# Nanobody substitutions against a DUF6036 domain-containing protein

The target is a DUF6036 domain-containing protein from an Aerophobetes bacterium.

Target sequence: MNLDMKSVKRELLNLKRIGNRWERRLFFAAIISEFLQKKHQMDLVVVGGNAVEFYTLGSYSTEDIDIVVTNFGIVENLLQYLDFEKIDRIWYREDIDISIDPVGSELAGDPKRVSRVSIKDKTVQVIGLEDIIVDRLNALIHWKSEQDGLWAQEIVAIHQEDIDWKYLEQRCKKKQVTSALEEIKEKIKPEDERI

Starting nanobody, numbered sequentially like the target: QVQLQESGGGLVQAGGSLRLSCAASGSIFSELIAGWYRQAPGKQRELVAHSTSEIIMAYADSVKGRFTISRDNAKNTVYLQMNSLKPEDTAVYYCNAWFRDADGGISKYWGQGTQVTVSS

Here is the predicted structure of the unmutated complex.
Amino acid sequence: MNLDMKSVKRELLNLKRIGNRWERRLFFAAIISEFLQKKHQMDLVVVGGNAVEFYTLGSYSTEDIDIVVTNFGIVENLLQYLDFEKIDRIWYREDIDISIDPVGSELAGDPKRVSRVSIKDKTVQVIGLEDIIVDRLNALIHWKSEQDGLWAQEIVAIHQEDIDWKYLEQRCKKKQVTSALEEIKEKIKPEDERI
Amino acid sequence: QVQLQESGGGLVQAGGSLRLSCAASGSIFSELIAGWYRQAPGKQRELVAHSTSEIIMAYADSVKGRFTISRDNAKNTVYLQMNSLKPEDTAVYYCNAWFRDADGGISKYWGQGTQVTVSS
């Protein structure tokens, strides 16, 4: 038995101390991220809806933790050890109500732009601000997800002072979602300067 | 509405420490999300740290490991503990607070800033 995996199992007992579900999911991702870094020198990046939850200050609600890791097998071996059940591609453990989905091996974004988030005594990486905006706009335009367009607008409204607009505009052009970004910019323009 | 009052800035030698405070008053709504930004002369304002909740914090890479954001919800106060200060930390530091109202709107508030000067 791997002693480090035993330590992770003990850390899961601390999840119940976190009453807020989105904080609990992020803390779980941080526990896993620490193991992957220490044991396997492998980065974990939280993407998708859980990243939206972070950037919208917990107002978005999701069921799954979507992660990007370079080696799915290592993560899946840990989840098996932690008594998770695999249903299709999603790993679930009912008693702690955690669903986790290794969705890709390459970040759809710039790894140098990830947000490094501290939660309790742990750290986890979250897809960068501009890249999650692009991700949501991509869902709006190419998958017709109107709700994800509204979440992209929300993220921009909250974080507009932190956006690298040159980078965001370049990414939007490459993903063919520039028109959606321009609509958001028109909505937040002059009224954001009035109090 | 919410009003923010910053304190704790000043002059300090490199390697020293300062603790900034930001007291929020006015609004009864308790879910304020707070952060610290800074602006050095000739540069754009940048995020230093923010506290999404009592347990979730994010930091700029340039301050990680040296700065710690914390909050005391009973006092409606957010703190920035700045250790191992460097001359490049010299800036006006701004407290920022956000909340989401019942209709889903975002309200943002800024303090007036406090000067931090780190001498070599």
């Amino acid at each position: 038995m791997n002693l480090d995996m035993k330590s992770v199992k003990r850390e899961l007992l601390n999840l119940k101390r976190i009453g807020n579900r989105w904080e609990r999911r992020l803390f779980f991702a941080a526990i896993i991220s620490e193991f992957l870094q220490k044991k396997h020198q492998m980065d974990l990046v939280v993407v998708g809806g859980n990243a939206v939850e972070f950037y919208t200050l917990g107002s978005y609600s999701t069921e799954d933790i979507d992660i990007v890791v370079t080696n799915f097998g290592i993560v899946e071996n840990l989840l098996q050890y932690l008594d998770f059940e695999k249903i299709d591609r999603i790993w679930y453990r009912e008693d702690i109500d955690i669903s986790i989905d290794p969705v890709g091996s390459e970040l759809a974004g710039d790894p140098k732009r990830v947000s490094r988030v501290s939660i309790k005594d742990k750290t986890v990486q979250v897809i960068g601000l501009e890249d999650i905006i692009v991700d949501r706009l991509n869902a709006l335009i190419h998958w017709k997800s109107e709700q994800d367009g509204l979440w992209a607008q929300e993220i921009v409204a909250i974080h507009q002072e932190d956006i690298d607009w040159k980078y965001l505009e370049q990414r939007c052009k490459k993903k063919q979602v520039t028109s959606a970004l321009e609509e958001i910019k028109e909505k937040i323009k002059p009224e954001d300067e009035r109090i | 509405q919410v009003q923010l009052q910053e304190s704790g800035g000043g002059l300090v030698q490199a390697g020293g420490s300062l603790r900034l405070s930001c007291a929020a008053s006015g609004s009864i709504f308790s879910e304020l999300i707070a952060g610290w930004y800074r602006q050095a002369p000739g540069k754009q304002r940048e995020l230093v740290a923010h506290s999404t909740s009592e347990i979730i914090m994010a930091y700029a890479d340039s301050v990680k490991g040296r700065f710690t954001i914390s909050r005391d919800n009973a006092k409606n106060t957010v703190y920035l503990q700045m250790n191992s200060l460097k001359p490049e930390d010299t800036a006006v530091y701004y407290c920022n607070a956000w909340f989401r109202d019942a209709d889903g709107g975002i309200s943002k508030y800024w303090g007036q800033g406090t000067q931090v000067t780190v001498s070599s």

Nothing here was measured: every structure and every effect on binding is a computed prediction.

## A58I, Y59M and W98I

Q: Briefly, what do A58I, Y59M and W98I do to predicted binding?

A: They improve it greatly, making this variant the current lead. In CDR2, A58 hardly reaches the target, whereas I58 rests against target F54 and V117, plausibly filling a hydrophobic gap. M59 has no lasting contact, and I98 in CDR3 gives up most of tryptophan's packing on target L57 and I158. The three share the credit.

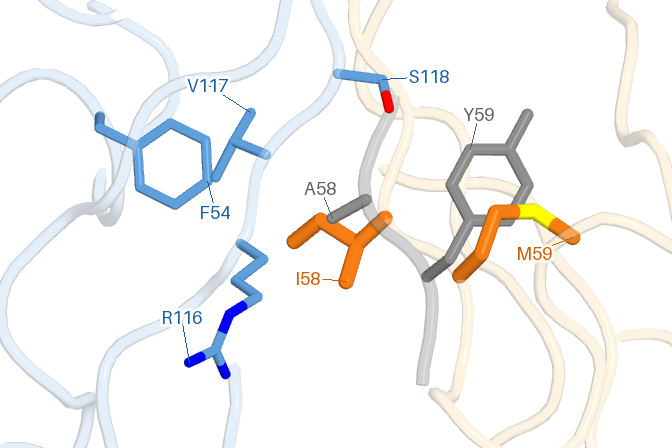
A58I and Y59M near target F54, R116, V117 and S118, with old side chains gray, new ones orange and target residues blue. The close-ups each come from a single predicted structure, whose polar contacts are dashed; the text goes by what most predictions agree on, which may be fewer bonds.

## I33L and R100K

Q: What is the predicted effect of I33L and R100K?

A: Neutral, so the current lead stays. In CDR1, leucine meets target L57 as isoleucine does. In CDR3, lysine keeps arginine's hydrogen bond to target S59 and salt bridge with target E154. Both substitutions preserve the chemistry, which probably explains the tie.

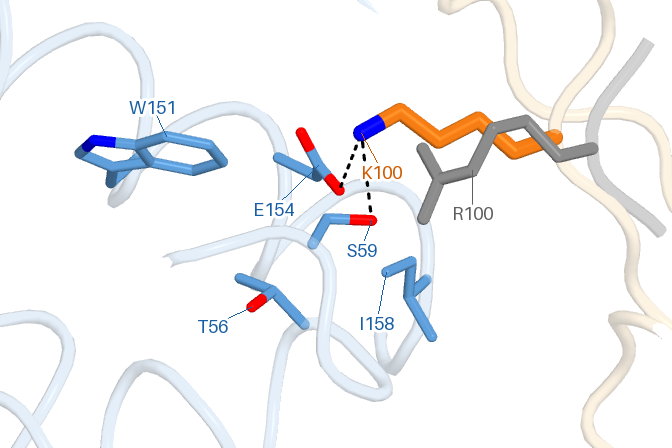
R100K near target S59, E154 and I158.

## I98W, R100M and K108R

Q: Could I98W, R100M and K108R boost affinity?

A: No, predicted binding falls sharply, and the variant is dropped. W98 regains target L57 and I158, and R108 trades contacts with target A157 and Q160 for salt bridges with E161 and D162. Uncharged M100, however, loses both target S59 and E154, a possible cause. The binder's I58 also leaves target V117.

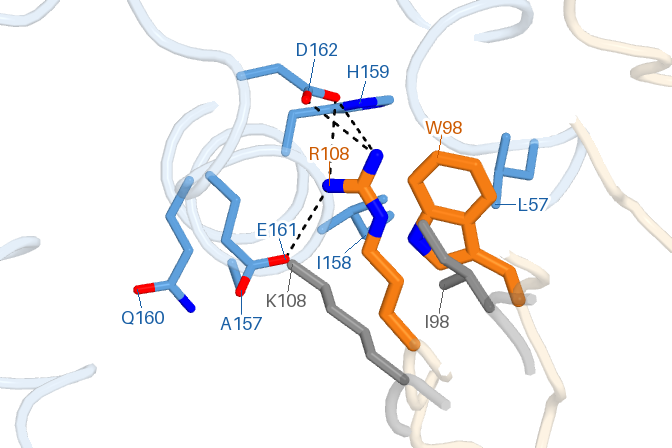
K108R and I98W near target L57, I158, E161 and D162.

## I58Y, I106Y and Y109L

Q: Does predicted binding survive I58Y, I106Y and Y109L intact?

A: No, it weakens, and the current lead stands. Y106 in CDR3 adds hydrogen bonds to target S59 and E154, but Y58 loses isoleucine's hold on target F54 and V117. Position 109 makes no stable contact either way. The binder shifts, and its S53 loses a hydrogen bond to target E23. Tyrosine may be too bulky at 58.

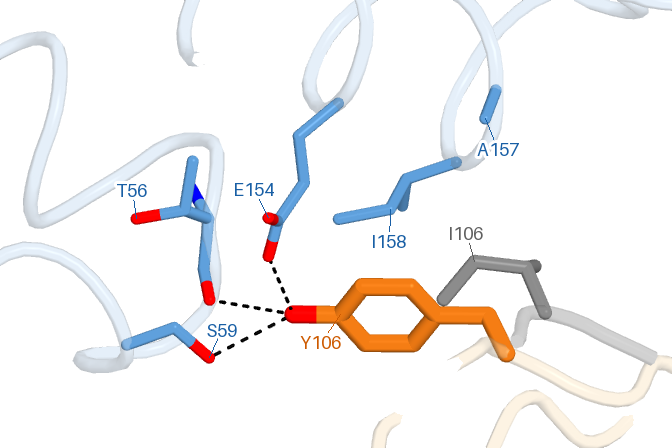
I106Y near target S59, E154, A157 and I158.

## R100N and K108R

Q: If we swap in R100N and K108R, does the binder hold on differently?

A: Yes, its predicted grip loosens, so neither is kept. R108 bonds to the backbone of target A157 and I158, though it leaves Q160. Short, neutral N100 loses arginine's links to target S59 and E154. This suggests that 100 needs reach and positive charge, but K108R may contribute.

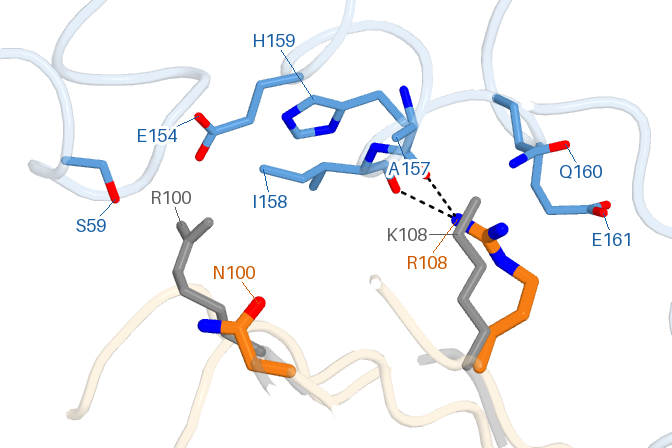
K108R and R100N near target S59, E154, A157 and I158.

## T52Y, I58V and M59Y

Q: How would binding shift with T52Y, I58V and M59Y?

A: It is predicted to strengthen, and this becomes the current lead. In CDR2, T52 packs only against target L57, while tyrosine's broad ring also covers F54 and H159. V58 keeps target V117 but releases F54, and the restored Y59 just brushes target R116 and S118. The added ring is a plausible, though not isolated, cause.

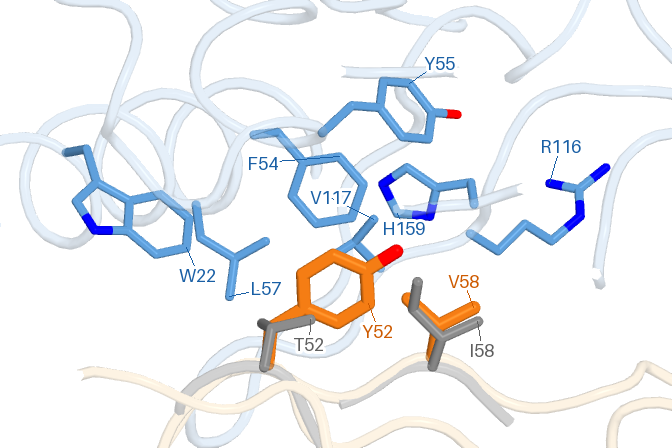
T52Y and I58V near target F54, L57, V117 and H159.

## I55Y, V58W and I106A

Q: Briefly, what do I55Y, V58W and I106A do to predicted binding?

A: They impair it severely and are discarded. In CDR2, Y55 keeps the backbone hydrogen bond and packing with target K120 but loses isoleucine's contacts with I18, E23 and I119. W58 leaves target V117, and little A106 scarcely reaches target I158. Each sheds packing, so any could be responsible.

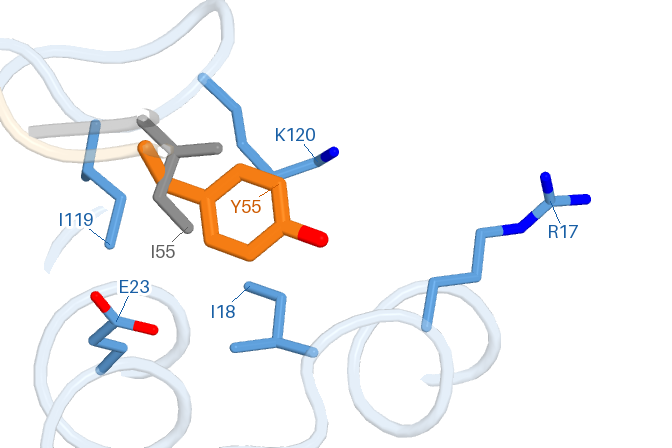
I55Y near target I18, E23, I119 and K120.

## S53T, I56Y and R100T

Q: What is the predicted effect of S53T, I56Y and R100T?

A: Negative, leaving the current lead in place. In CDR2, Y56 trades target E23 for F54, V117 and a hydrogen bond to the W22 backbone, while its neighbor I55 loses target I18 and K120. T53 drops serine's hydrogen bond to target E23, and T100 loses target S59 and E154. These losses seem to outweigh the ring's gains.

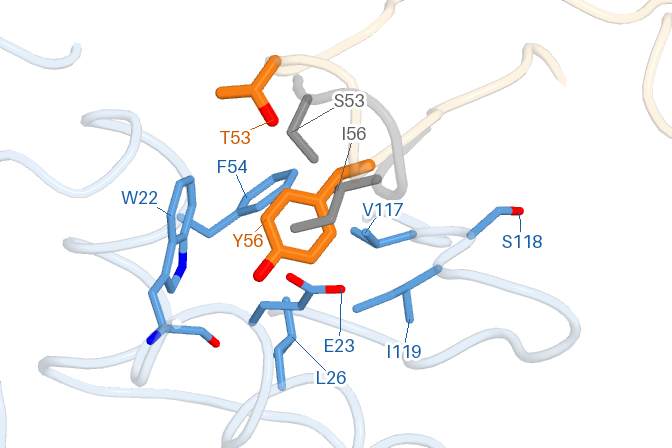
I56Y and S53T near target W22, E23, F54 and V117.

## E31M and I98R

Q: Could E31M and I98R boost affinity?

A: Yes, the prediction improves, giving a new current lead. I98 only grazes target I158, whereas R98 hydrogen-bonds to its backbone and forms a salt bridge with target D162. A positive side chain probably suits this acidic stretch. Position 31 in CDR1 has no consistent contact before or after, though removing its negative charge could also matter.

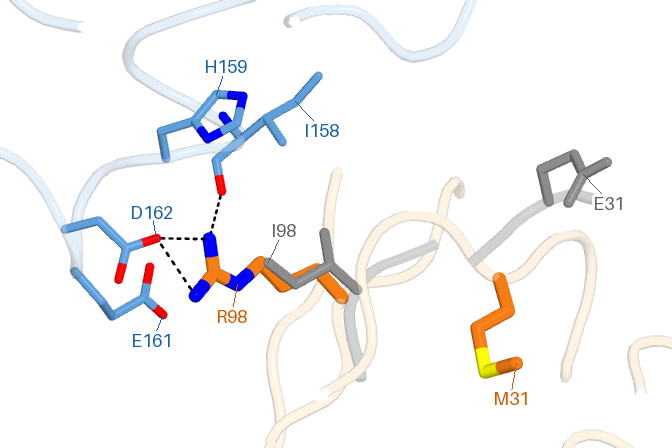
I98R and E31M, with target I158, E161 and D162.

## Y52I, I55L and R98W

Q: Does predicted binding survive Y52I, I55L and R98W intact?

A: No, it weakens greatly, and the current lead remains. I52 gains target W22 but loses L57 and H159. L55 keeps its backbone bond yet stops packing against target I119 and K120. W98 replaces arginine's polar links with packing on target A157 and I158, and the binder's R100 loses its salt bridge. The cost may be spread across all three.

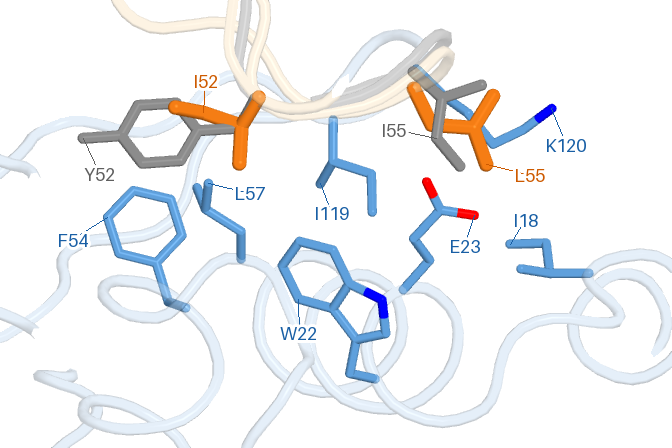
I55L and Y52I near target W22, F54, L57 and I119.

## S53G and R98F

Q: If we swap in S53G and R98F, does the binder hold on differently?

A: Yes, its modelled hold is much weaker, so both are set aside. Glycine has no hydroxyl to offer target E23. F98 lies against target I158 but cannot replace arginine's hydrogen bond or its salt bridge with D162. Nonpolar contact appears a poor exchange for these bonds.

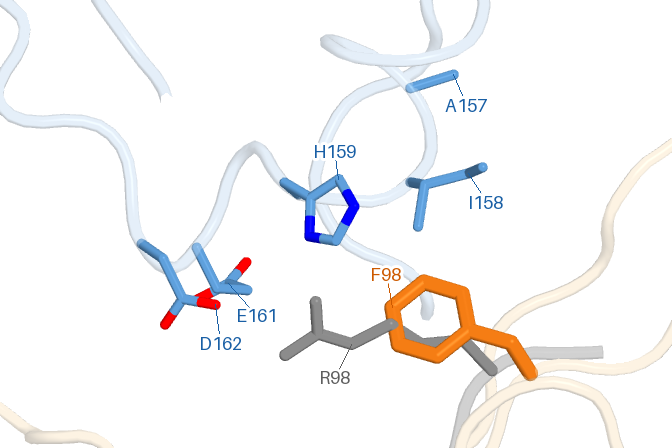
R98F near target I158, E161 and D162.

## I33T, S53N and Y109E

Q: How would binding shift with I33T, S53N and Y109E?

A: It is expected to weaken substantially, and the current lead is retained. Smaller T33 keeps target L57 but loses I158. N53 still bonds to target E23, and position 109 remains out of contact. Elsewhere, binder I55 leaves target I18, and binder K108 leaves target A157. These modest changes do not fully explain so large a drop.

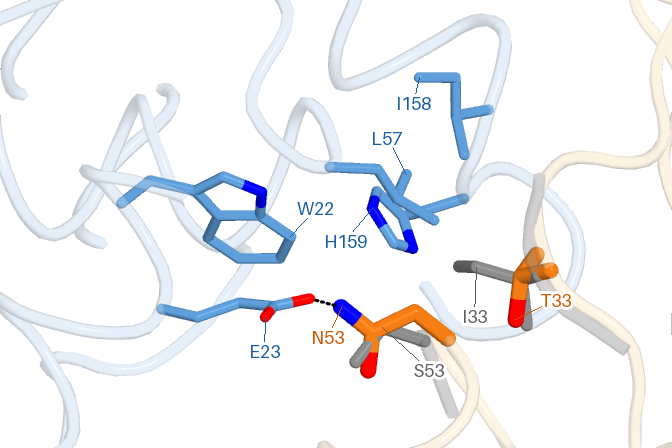
I33T and S53N near target E23, L57 and I158.

## I56E and R98K

Q: Briefly, what do I56E and R98K do to predicted binding?

A: They impair it, and neither carries forward. E56 loses isoleucine's contacts with target L26 and F54 and puts a negative charge beside target E23. K98 keeps the bond to the target I158 backbone but pairs with E161 instead of D162. Charge repulsion in a mostly hydrophobic site is the likelier cause.

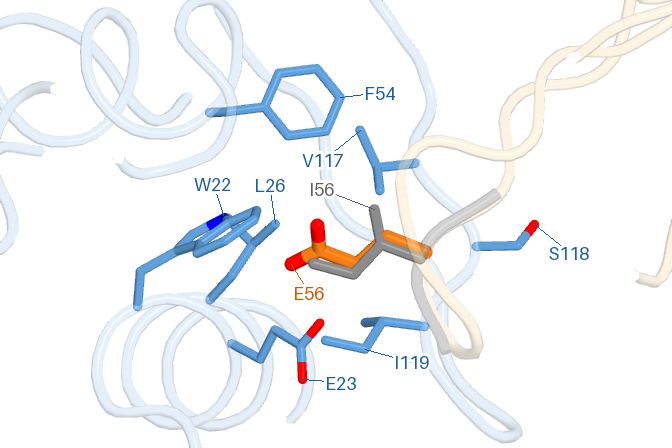
I56E near target W22, E23, L26 and F54.

## R98W and K108Q

Q: What is the predicted effect of R98W and K108Q?

A: Negative, strongly so, and the current lead holds. W98 trades arginine's bonds for packing against target Q160. Q108 still touches target E161 but loses lysine's salt bridge there and its hydrogen bonds to A157 and Q160. Removing two positive charges probably hurts, even though the binder's framework R45 now pairs with target E161.

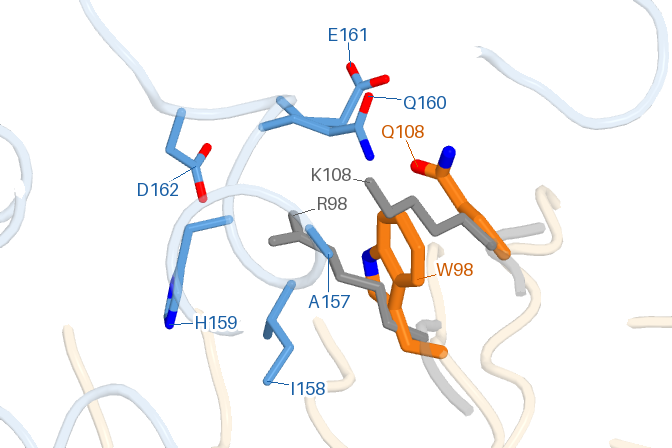
R98W and K108Q near target Q160, E161 and D162.

## Y52K and S53N

Q: Could Y52K and S53N boost affinity?

A: No, predicted binding drops steeply, and the variant is rejected. K52 retains only target L57 of tyrosine's three partners, and this time N53 loses the bond to target E23. Binder I55 and I56 also shed contacts, suggesting that CDR2 as a whole fits less well.

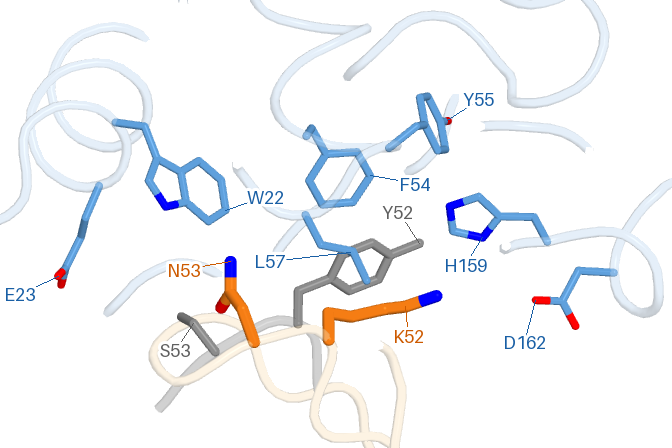
Y52K and S53N near target W22, E23, F54 and H159.

## The final design

The best design is the lead reached with E31M and I98R. It differs from the start by E31M, T52Y, A58V and W98R, and is predicted to bind far better, with a confidently modelled interface.

Final sequence: QVQLQESGGGLVQAGGSLRLSCAASGSIFSMLIAGWYRQAPGKQRELVAHSYSEIIMVYADSVKGRFTISRDNAKNTVYLQMNSLKPEDTAVYYCNARFRDADGGISKYWGQGTQVTVSS

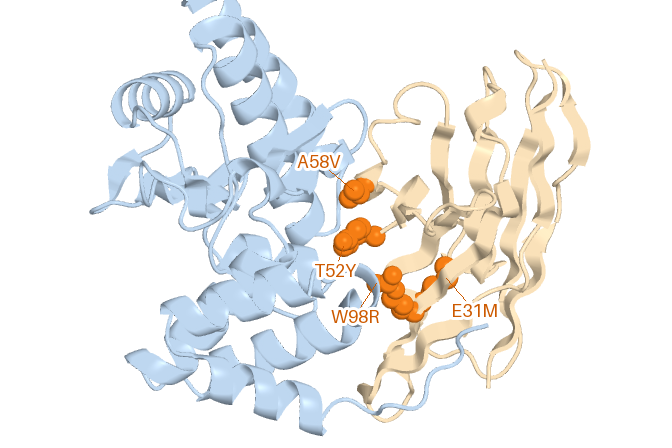
The final complex, with the target pale blue, the binder pale orange and side chains that differ from the start as orange spheres.

## What this target wants

Because substitutions came in groups, individual preferences are inferred. In CDR2, the predictions favor a close, largely hydrophobic fit: tyrosine at 52 over target F54, L57 and H159; isoleucines at 55 and 56 against the patch including target I18, W22, L26 and I119; and valine or isoleucine at 58 against target V117. Serine suits 53, bonding to target E23, while the backbones of binder 55 and 57 pair with target K120 and S118.

In CDR3, they favor long, positive side chains: arginine at 98 for target D162, arginine or lysine at 100 for target E154 and S59, and lysine at 108 near target E161. Binder I33 and I106 add packing against target I158, and framework Y37 bonds to target D162.

The predictions argue against large rings at 55 and 58, an acid at 56, replacing Y52 or S53, and removing positive charge from 98, 100 or 108.